Minibinder design against a Parabacteroides sulfotransferase family protein

The target is a sulfotransferase family protein from Parabacteroides.

Target sequence: MKIPYDIRVKSPFLDNYFCLMEKYNMAFVAIAKNAMTYLKNLAIHAQYDIYPAHEDVHNLIGYNERSPYLCPVREMKKRETELGKMIKFAVWRDPVERLVSCYKFFCLEKENRYYFRYLDLYGDNSFDRFMEFVRFELGKTNPLYQDEHIRRQSDYYSPEDVDYIVPIKFLNRFLEEHNIPVPQKEANKTTVDFKLANHYIDEIKDLYKNDYKIESTYNG

Starting binder: QKENKDEVIEELEEKLEELVEKYEEALENSDDDEDKREILDDFRAESNDVIREFLDEAKDNPDVGASPEEIQEVIKRFSNSVREVKKKYFGF

Computed backbone of the complex, before any changes:
Amino acid sequence: MKIPYDIRVKSPFLDNYFCLMEKYNMAFVAIAKNAMTYLKNLAIHAQYDIYPAHEDVHNLIGYNERSPYLCPVREMKKRETELGKMIKFAVWRDPVERLVSCYKFFCLEKENRYYFRYLDLYGDNSFDRFMEFVRFELGKTNPLYQDEHIRRQSDYYSPEDVDYIVPIKFLNRFLEEHNIPVPQKEANKTTVDFKLANHYIDEIKDLYKNDYKIESTYNG
Amino acid sequence: QKENKDEVIEELEEKLEELVEKYEEALENSDDDEDKREILDDFRAESNDVIREFLDEAKDNPDVGASPEEIQEVIKRFSNSVREVKKKYFGF
């Protein structure tokens, strides 16, 4: 089945990046839907003592290696040789939870459907239609041409690139142990339950099987 | 004191206006989607440099006197202007 895409919606990223938290001598792999916006906000707060809106934080951090806050994953060892070693980590998130989060945000919330409007070419933003997009993106040979929200976590980095792999549920504890202030209260988000049929769960686990091979190195 | 805050913000807004004009002209003259993408990436990088210069000045120079709330409002206006260029030429 062919899915027509408007190329104007593709990801602007040409590489995978560490985002630098220089105040803490730490860096994280910037993985979409894996607390990336939250961590970028903490980096900006460390530098400027402000909390910009989440959408605005991406403009402040920047989008490529021209930003002083970003270093390509492939270049990080060279940077550390020249400028000193940093504590490096990646957040891990269950791929089913990650894709459901992406679907809710980009396909279901009215203010954000704009990002996947080419899915609307059939008048259908169902989970079936979203999964057709997922299959199409993962079918691209070079992961850097895949949408960043769909790209497998295992395609952002290798385990040897980081010192810690941190499940998202333990992220705040990890940050506190490394002396990074976290917000006092995360609002208890009422997560609207979005129940998936088991066949979708099985398909996602198969498509993202390499993400399930990533072994956490921080367990709380 | 107040004049320093207003002057720093005015300088930021003038630099952004110059960047928007420059890059909208480049986008209007481009015939190729890959070229347009590179133009947008360059615009974003230069815009990031401009807002970072403002943030560094506001942090390091107490005579600017901008509150965190005022800085956040400036960031919001700046970010909206940057996003509007993408929306105008890419429809998203």

All structures here are computed, and every statement about binding rests on calculation rather than experiment.

Step 1. Binder Asp33, which has no steady contact, goes to Asn, as does Leu55, which lies against target Tyr48. The result is a large predicted loss, so the starting binder remains the working design. The variant cannot be placed reliably on the target, perhaps because a polar amide covers the tyrosine ring poorly.

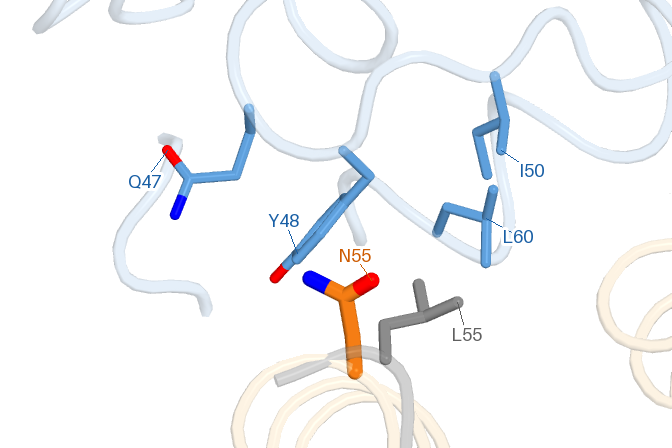
Leu55 to Asn, overlaid on the earlier pose near target Tyr48 and Leu60, with the old side chain gray, the new one orange and target residues blue. Throughout, dashed lines are the polar contacts of just the one model drawn; the text counts only contacts that most of the models share.

Step 2. The edits are Gln72 to Ser and Phe92 to Val. Gln72 meets target Ile50 and hydrogen-bonds to the Tyr51 backbone, while the terminal Phe92 rests on target Asp6, Tyr114 and Arg117. The variant scores below the working design. Both shorter side chains only graze the target, suggesting that they lack reach.

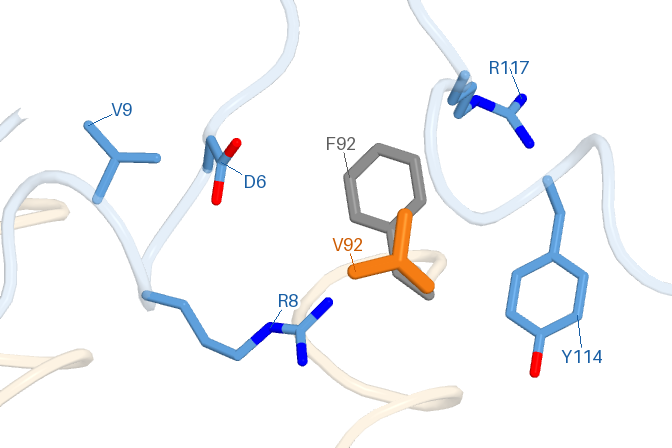
Phe92 to Val beside target Asp6, Tyr114 and Arg117.

Step 3. Asp33 to Met and Asp42 to Trp alter positions without steady contacts, and Phe92 to Met replaces the ring on target Asp6, Tyr114 and Arg117. The modelled interaction gets weaker. Met33 reaches target Tyr5, Trp42 finds no partner, and Met92 keeps only target Tyr114. A flexible chain may cover that patch less well than a ring.

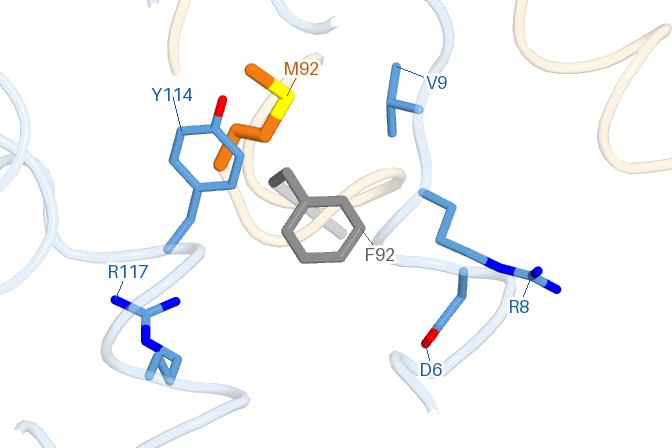
Phe92 to Met near target Asp6, Tyr114 and Arg117.

Step 4. Asp42, still without a partner, goes to Arg. Arg52, against target Pro68, and Arg83, salt-bridged to target Asp56, both go to Lys. This is a predicted loss. Arg42 brushes target Arg66, Lys52 adds target Tyr69, and Lys83 switches to target Glu55. Binder Ile75 also leaves target Leu60, which may cost more than the new contacts return.

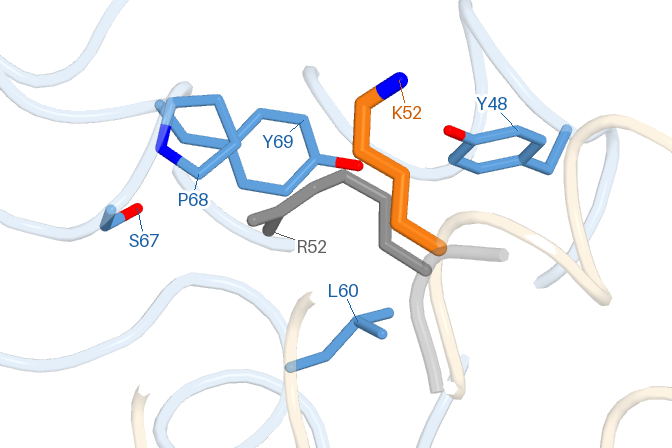
Arg52 to Lys with target Tyr48, Pro68 and Tyr69.

Step 5. Phe90, with no steady contact, goes to Gln, and Phe92, on target Asp6, Tyr114 and Arg117, goes to Tyr. The pair scores below the working design. Gln90 skims target Tyr114, and Tyr92 retains target Tyr114 and Arg117. Removing Phe90 might loosen the end of helix 3, but neither edit is tested alone.

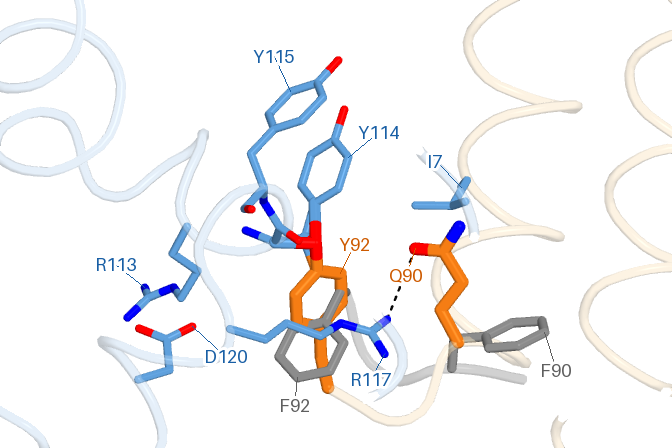
Phe92 to Tyr and Phe90 to Gln near target Tyr114 and Arg117, with the old binder overlaid on the new pose.

Step 6. In helix 2, the unengaged Asp41 goes to Glu, and Ala45, against target Arg66, goes to Pro. The modelled interaction weakens. Glu41 grazes target Val9 and Ser11, Pro45 makes no steady contact, and binder Asn48 loses its bond to the target Leu60 backbone. Proline lacks a backbone NH and probably disturbs the helix.

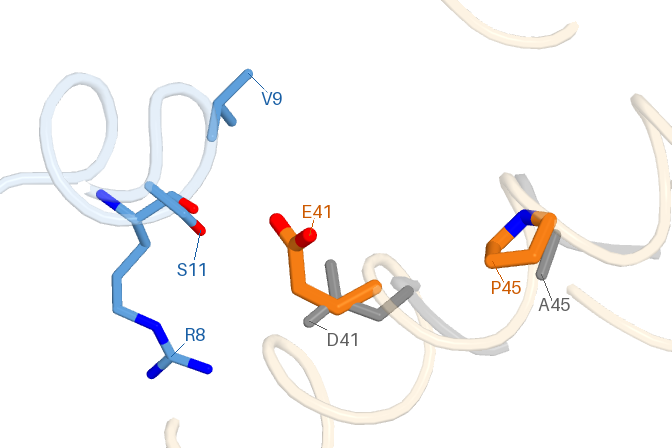
Asp41 to Glu and Ala45 to Pro with target Val9 and Ser11, the old binder overlaid on the new pose.

Step 7. Asp41, lacking a steady partner, goes to Gln, and Leu55, on target Tyr48, goes to Glu. The variant scores far below the working design, and no dependable pose emerges. As in step 1, a polar group replaces Leu55, which suggests that this site needs a nonpolar side chain.

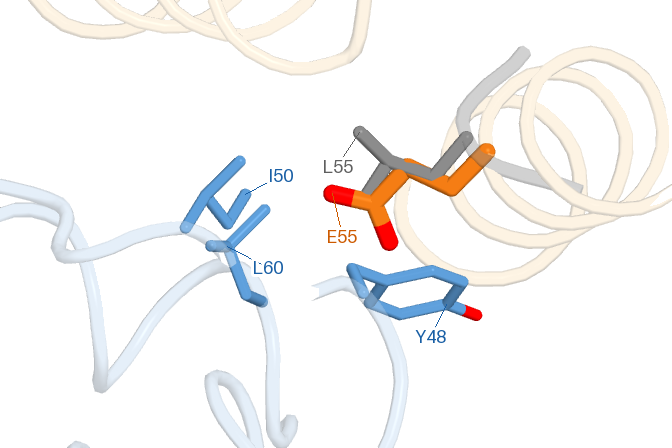
Leu55 to Glu, overlaid on the earlier pose beside target Tyr48, Ile50 and Leu60.

Step 8. Arg37, with no steady contact, goes to Leu, and Phe92, on target Asp6, Tyr114 and Arg117, goes to Tyr. A predicted gain makes this the working design. Leu37 settles against target Ile7, Tyr92 holds target Tyr114, and binder Asp41 now bonds to target Asn64 and Arg66. Since Tyr92 also appears in step 5, the new hydrophobic contact is a plausible contributor, though it is not isolated.

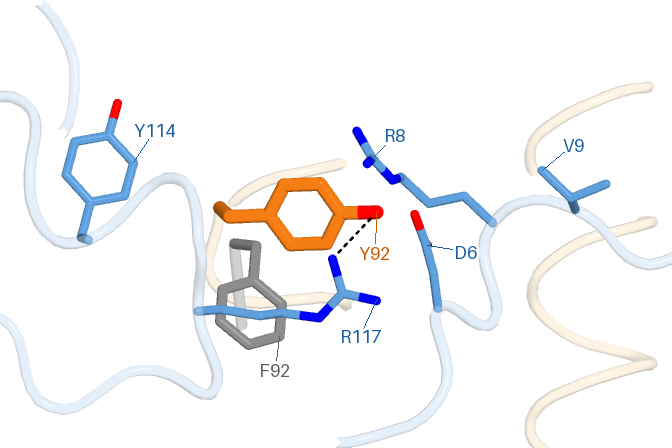
Phe92 to Tyr alongside target Asp6, Tyr114 and Arg117.

Step 9. Ala45, on target Arg66, goes to Tyr, and Tyr92, on target Tyr114, goes to Glu. The outcome is a predicted loss. Tyr45 still meets target Arg66, but the pose shifts, binder Lys59 stops resting on target Tyr48, and Glu92 only skims target Tyr114 and Arg117. Either added bulk at 45 or the missing ring at 92 could be responsible.

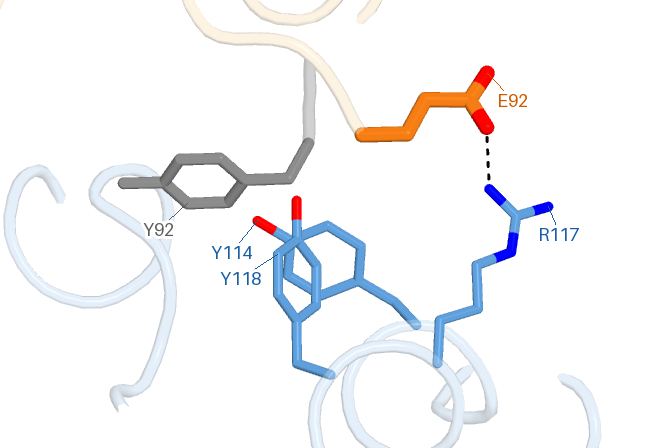
Tyr92 to Glu near target Tyr114 and Arg117, with the old binder overlaid on the new pose.

Step 10. Asn48, which hydrogen-bonds to the backbone of target Asn59 and Leu60, goes to Ser. Lys59, which engages target Tyr48 and the Gln47 backbone, goes to Gly. The modelled interaction gets weaker. In a shifted pose, Ser48 bonds only to target Asn59, and Gly59 hardly reaches target Tyr48. Shorter reach is a likely cause, and glycine may also destabilize the helix.

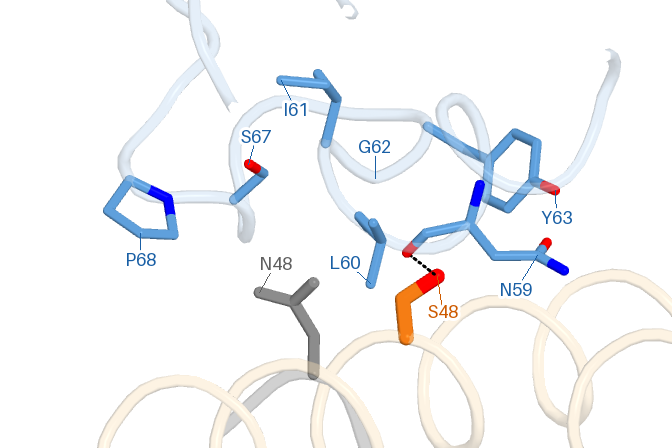
Asn48 to Ser beside target Asn59 and Leu60.

Step 11. Glu46, without a steady partner, goes to Asp, and Arg52, on target Pro68, goes to His. This scores above the working design and replaces it. The pose shifts, and His52 lies against target Tyr48 and Tyr69, hydrogen-bonding to that Tyr48 and the target Leu60 backbone. Binder Asp46 and Asp49 take over the salt bridges to target Arg66 from Asp41 and Asp42. A compact polar ring seems to suit the tyrosines, though the new charge pairing may matter too.

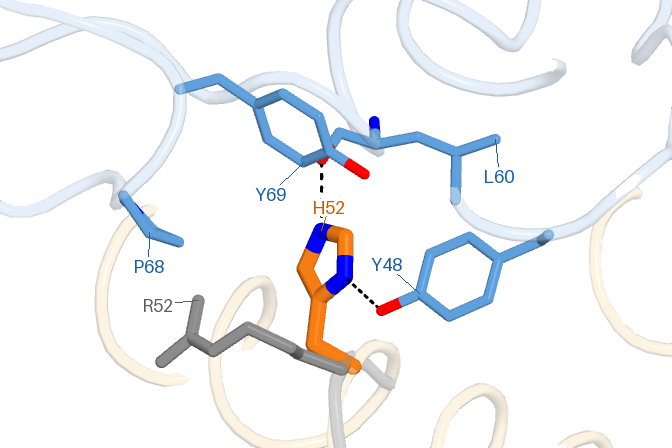
Arg52 to His among target Tyr48, Leu60, Pro68 and Tyr69.

Step 12. The edits are Leu55 to Trp, Gln72 to Tyr and Val82 to Thr. Leu55 sits on target Tyr48, Gln72 now only brushes target Ile50 and Tyr51, and Val82 meets target Asn59. A large predicted loss follows. Trp55 spreads over target Tyr48, Ile50 and Leu60, Tyr72 bonds to target Ala53 and Asp56, and Thr82 disengages. Binder Ile51, Ile75 and Ser79 all lose packing, so the bulky rings may gain contacts at their neighbours' expense.

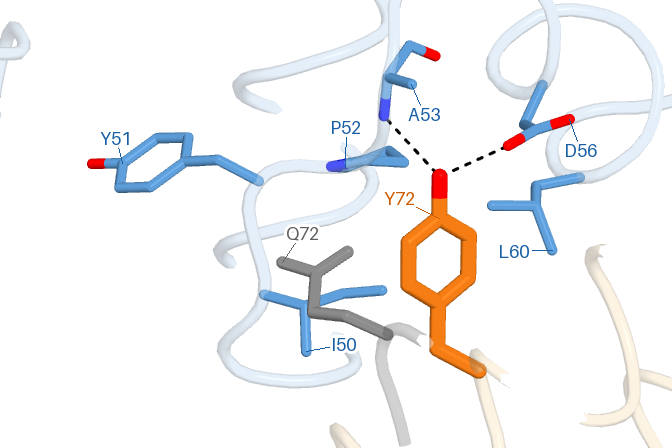
Gln72 to Tyr with target Ile50, Pro52, Ala53 and Asp56.

Step 13. Binder Asp56, hydrogen-bonded to target Tyr48, goes to Glu, and Phe78, grazing target Asn59, goes to Met. The modelled interaction gets much weaker. Glu56 keeps the bond and Met78 rests on target Asn59, but binder His52 and Lys59 lose packing against target Tyr48, as does Ile51 against target Leu60. The longer acid may upset the spacing around the tyrosine.

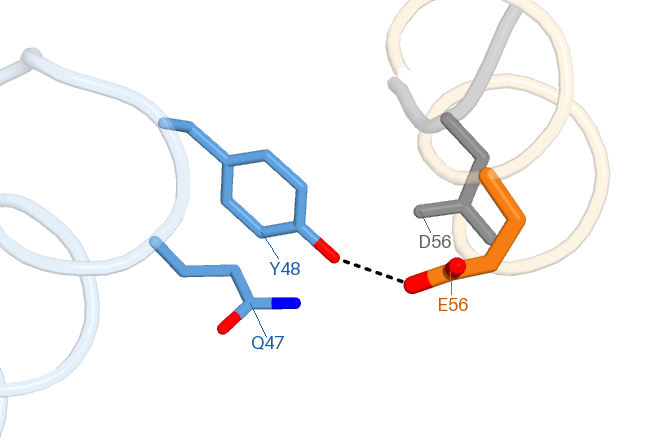
Binder Asp56 to Glu next to target Gln47 and Tyr48.

Step 14. Arg44, on target Tyr63, goes to His; Gln72, lightly touching target Ile50 and Tyr51, goes to Lys; and the unengaged Lys86 goes to Arg. The modelled interaction gets stronger, and all three edits enter the working design. His44 keeps target Tyr63, Lys72 skims target Tyr51, and Arg86 hydrogen-bonds to target Asn59. That bond may help, as may a new one from the binder's Asp41 backbone to target Asn64.

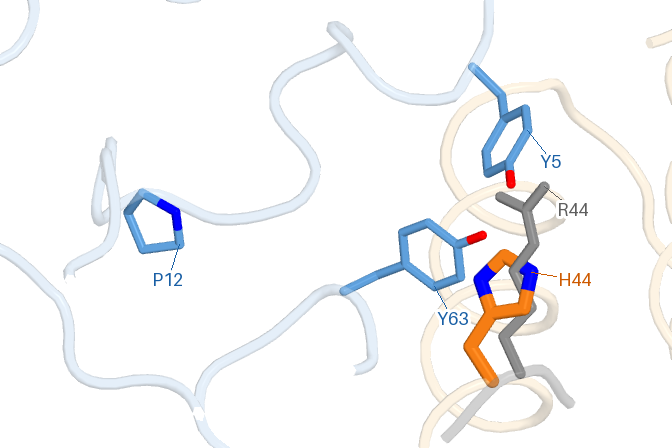
Arg44 to His near target Tyr5, Pro12 and Tyr63.

Step 15. Binder Asp56, bonded to target Tyr48, goes to Glu, and Ile75, spanning target Asp56 and Leu60, goes to Leu. Together they score far below the working design. Glu56 adds a bond to target Gln47, but binder His52 again loses its packing on target Tyr48, and Leu75 retains only target Leu60. Both edits preserve chemistry, so shape probably matters at one or both sites.

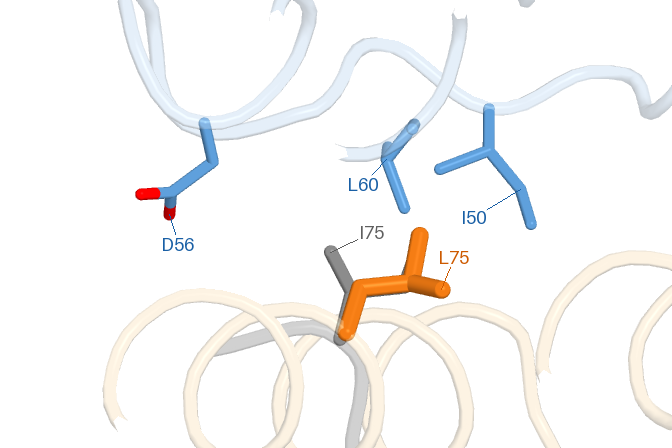
Ile75 to Leu beside target Ile50, Asp56 and Leu60.

Step 16. Asp42, just brushing target Arg66, goes to Tyr, and Ile75, on target Asp56 and Leu60, goes to Arg. The predicted loss is large, and the binder has no reliable placement. Despite the nearby acid, a long charged side chain probably fits poorly against target Leu60.

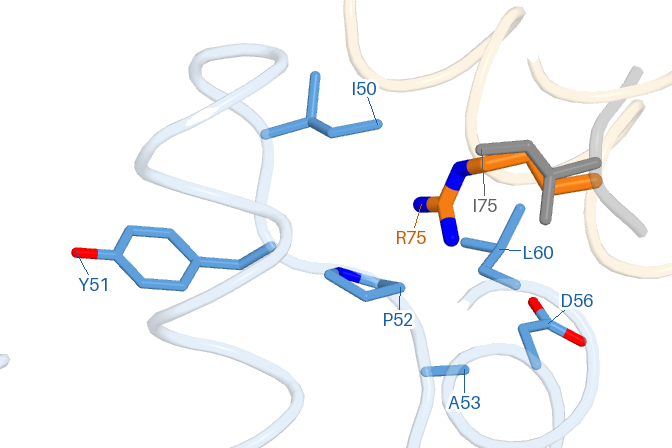
Ile75 to Arg, overlaid on the earlier pose near target Ile50, Asp56 and Leu60.

Step 17. Asp49, Lys72 and Ile75 all go to Leu. Asp49 pairs with target Arg66, Lys72 grazes target Tyr51, and Ile75 covers target Asp56 and Leu60. The modelled interaction becomes far weaker. Leu49 has no steady partner, Leu72 makes only glancing contacts, and Leu75 again misses target Asp56. The lost salt bridge and the altered branching at 75 are both plausible causes.

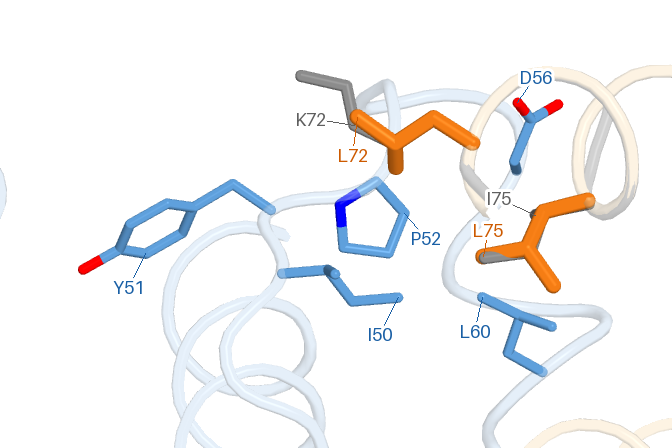
Ile75 to Leu and Lys72 to Leu with target Tyr51, Asp56 and Leu60.

Step 18. Asp41, whose backbone bonds to target Asn64, goes to Tyr, and Ser79, hydrogen-bonded to target Asp56 and Asn59, goes to Ala. The variant scores below the working design. Tyr41 adds packing on target Asn64 and a bond to target Glu65. Ala79 still touches target Asp56 but loses both hydrogen bonds, and binder Arg86 releases target Asn59, suggesting that this polar network outweighs the additions.

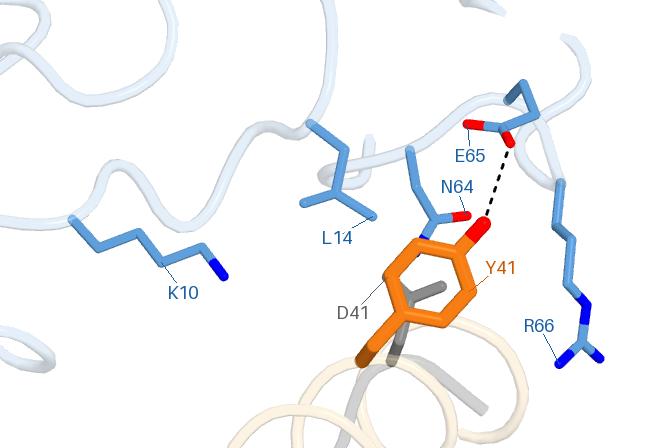
Asp41 to Tyr near target Asn64, Glu65 and Arg66.

The best design is that of step 14, which scores far above the start and has a confidently predicted interface. It carries Arg37 to Leu, Arg44 to His, Glu46 to Asp, Arg52 to His, Gln72 to Lys, Lys86 to Arg and Phe92 to Tyr.

Final binder: QKENKDEVIEELEEKLEELVEKYEEALENSDDDEDKLEILDDFHADSNDVIHEFLDEAKDNPDVGASPEEIKEVIKRFSNSVREVRKKYFGY

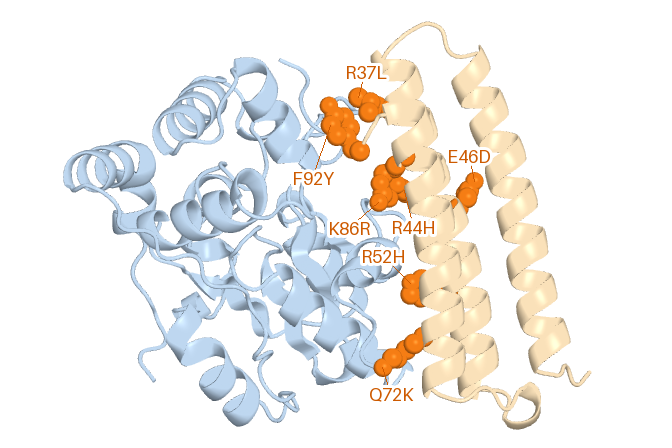
The final complex, with the target pale blue, the binder pale orange and side chains that differ from the start as orange spheres.

The predictions favor a close fit of helices 2 and 3 around target Tyr48 and Leu60, although grouped edits leave each residue's share uncertain. Binder Ile51, Leu55 and Ile75 supply medium-sized nonpolar side chains, while His52, Asp56 and Lys59 surround the tyrosine. Binder Asn48 has the reach to bond to the target backbone at both Asn59 and Leu60.

Around that centre, the models favor acids at binder 46 and 49 for target Arg66, a small Ala45, and hydrogen-bond donors at Ser79, Arg83 and Arg86 for target Asp56 and Asn59. Rings at binder 44 and 92 meet target Tyr63 and Tyr114.

The predictions argue against polar or bulky residues at binder 55, Leu or Arg at 75, Glu at 56, proline at 45, and trimming 48, 59 or 79. New contacts tend to bring no predicted gain when the central packing is lost along the way.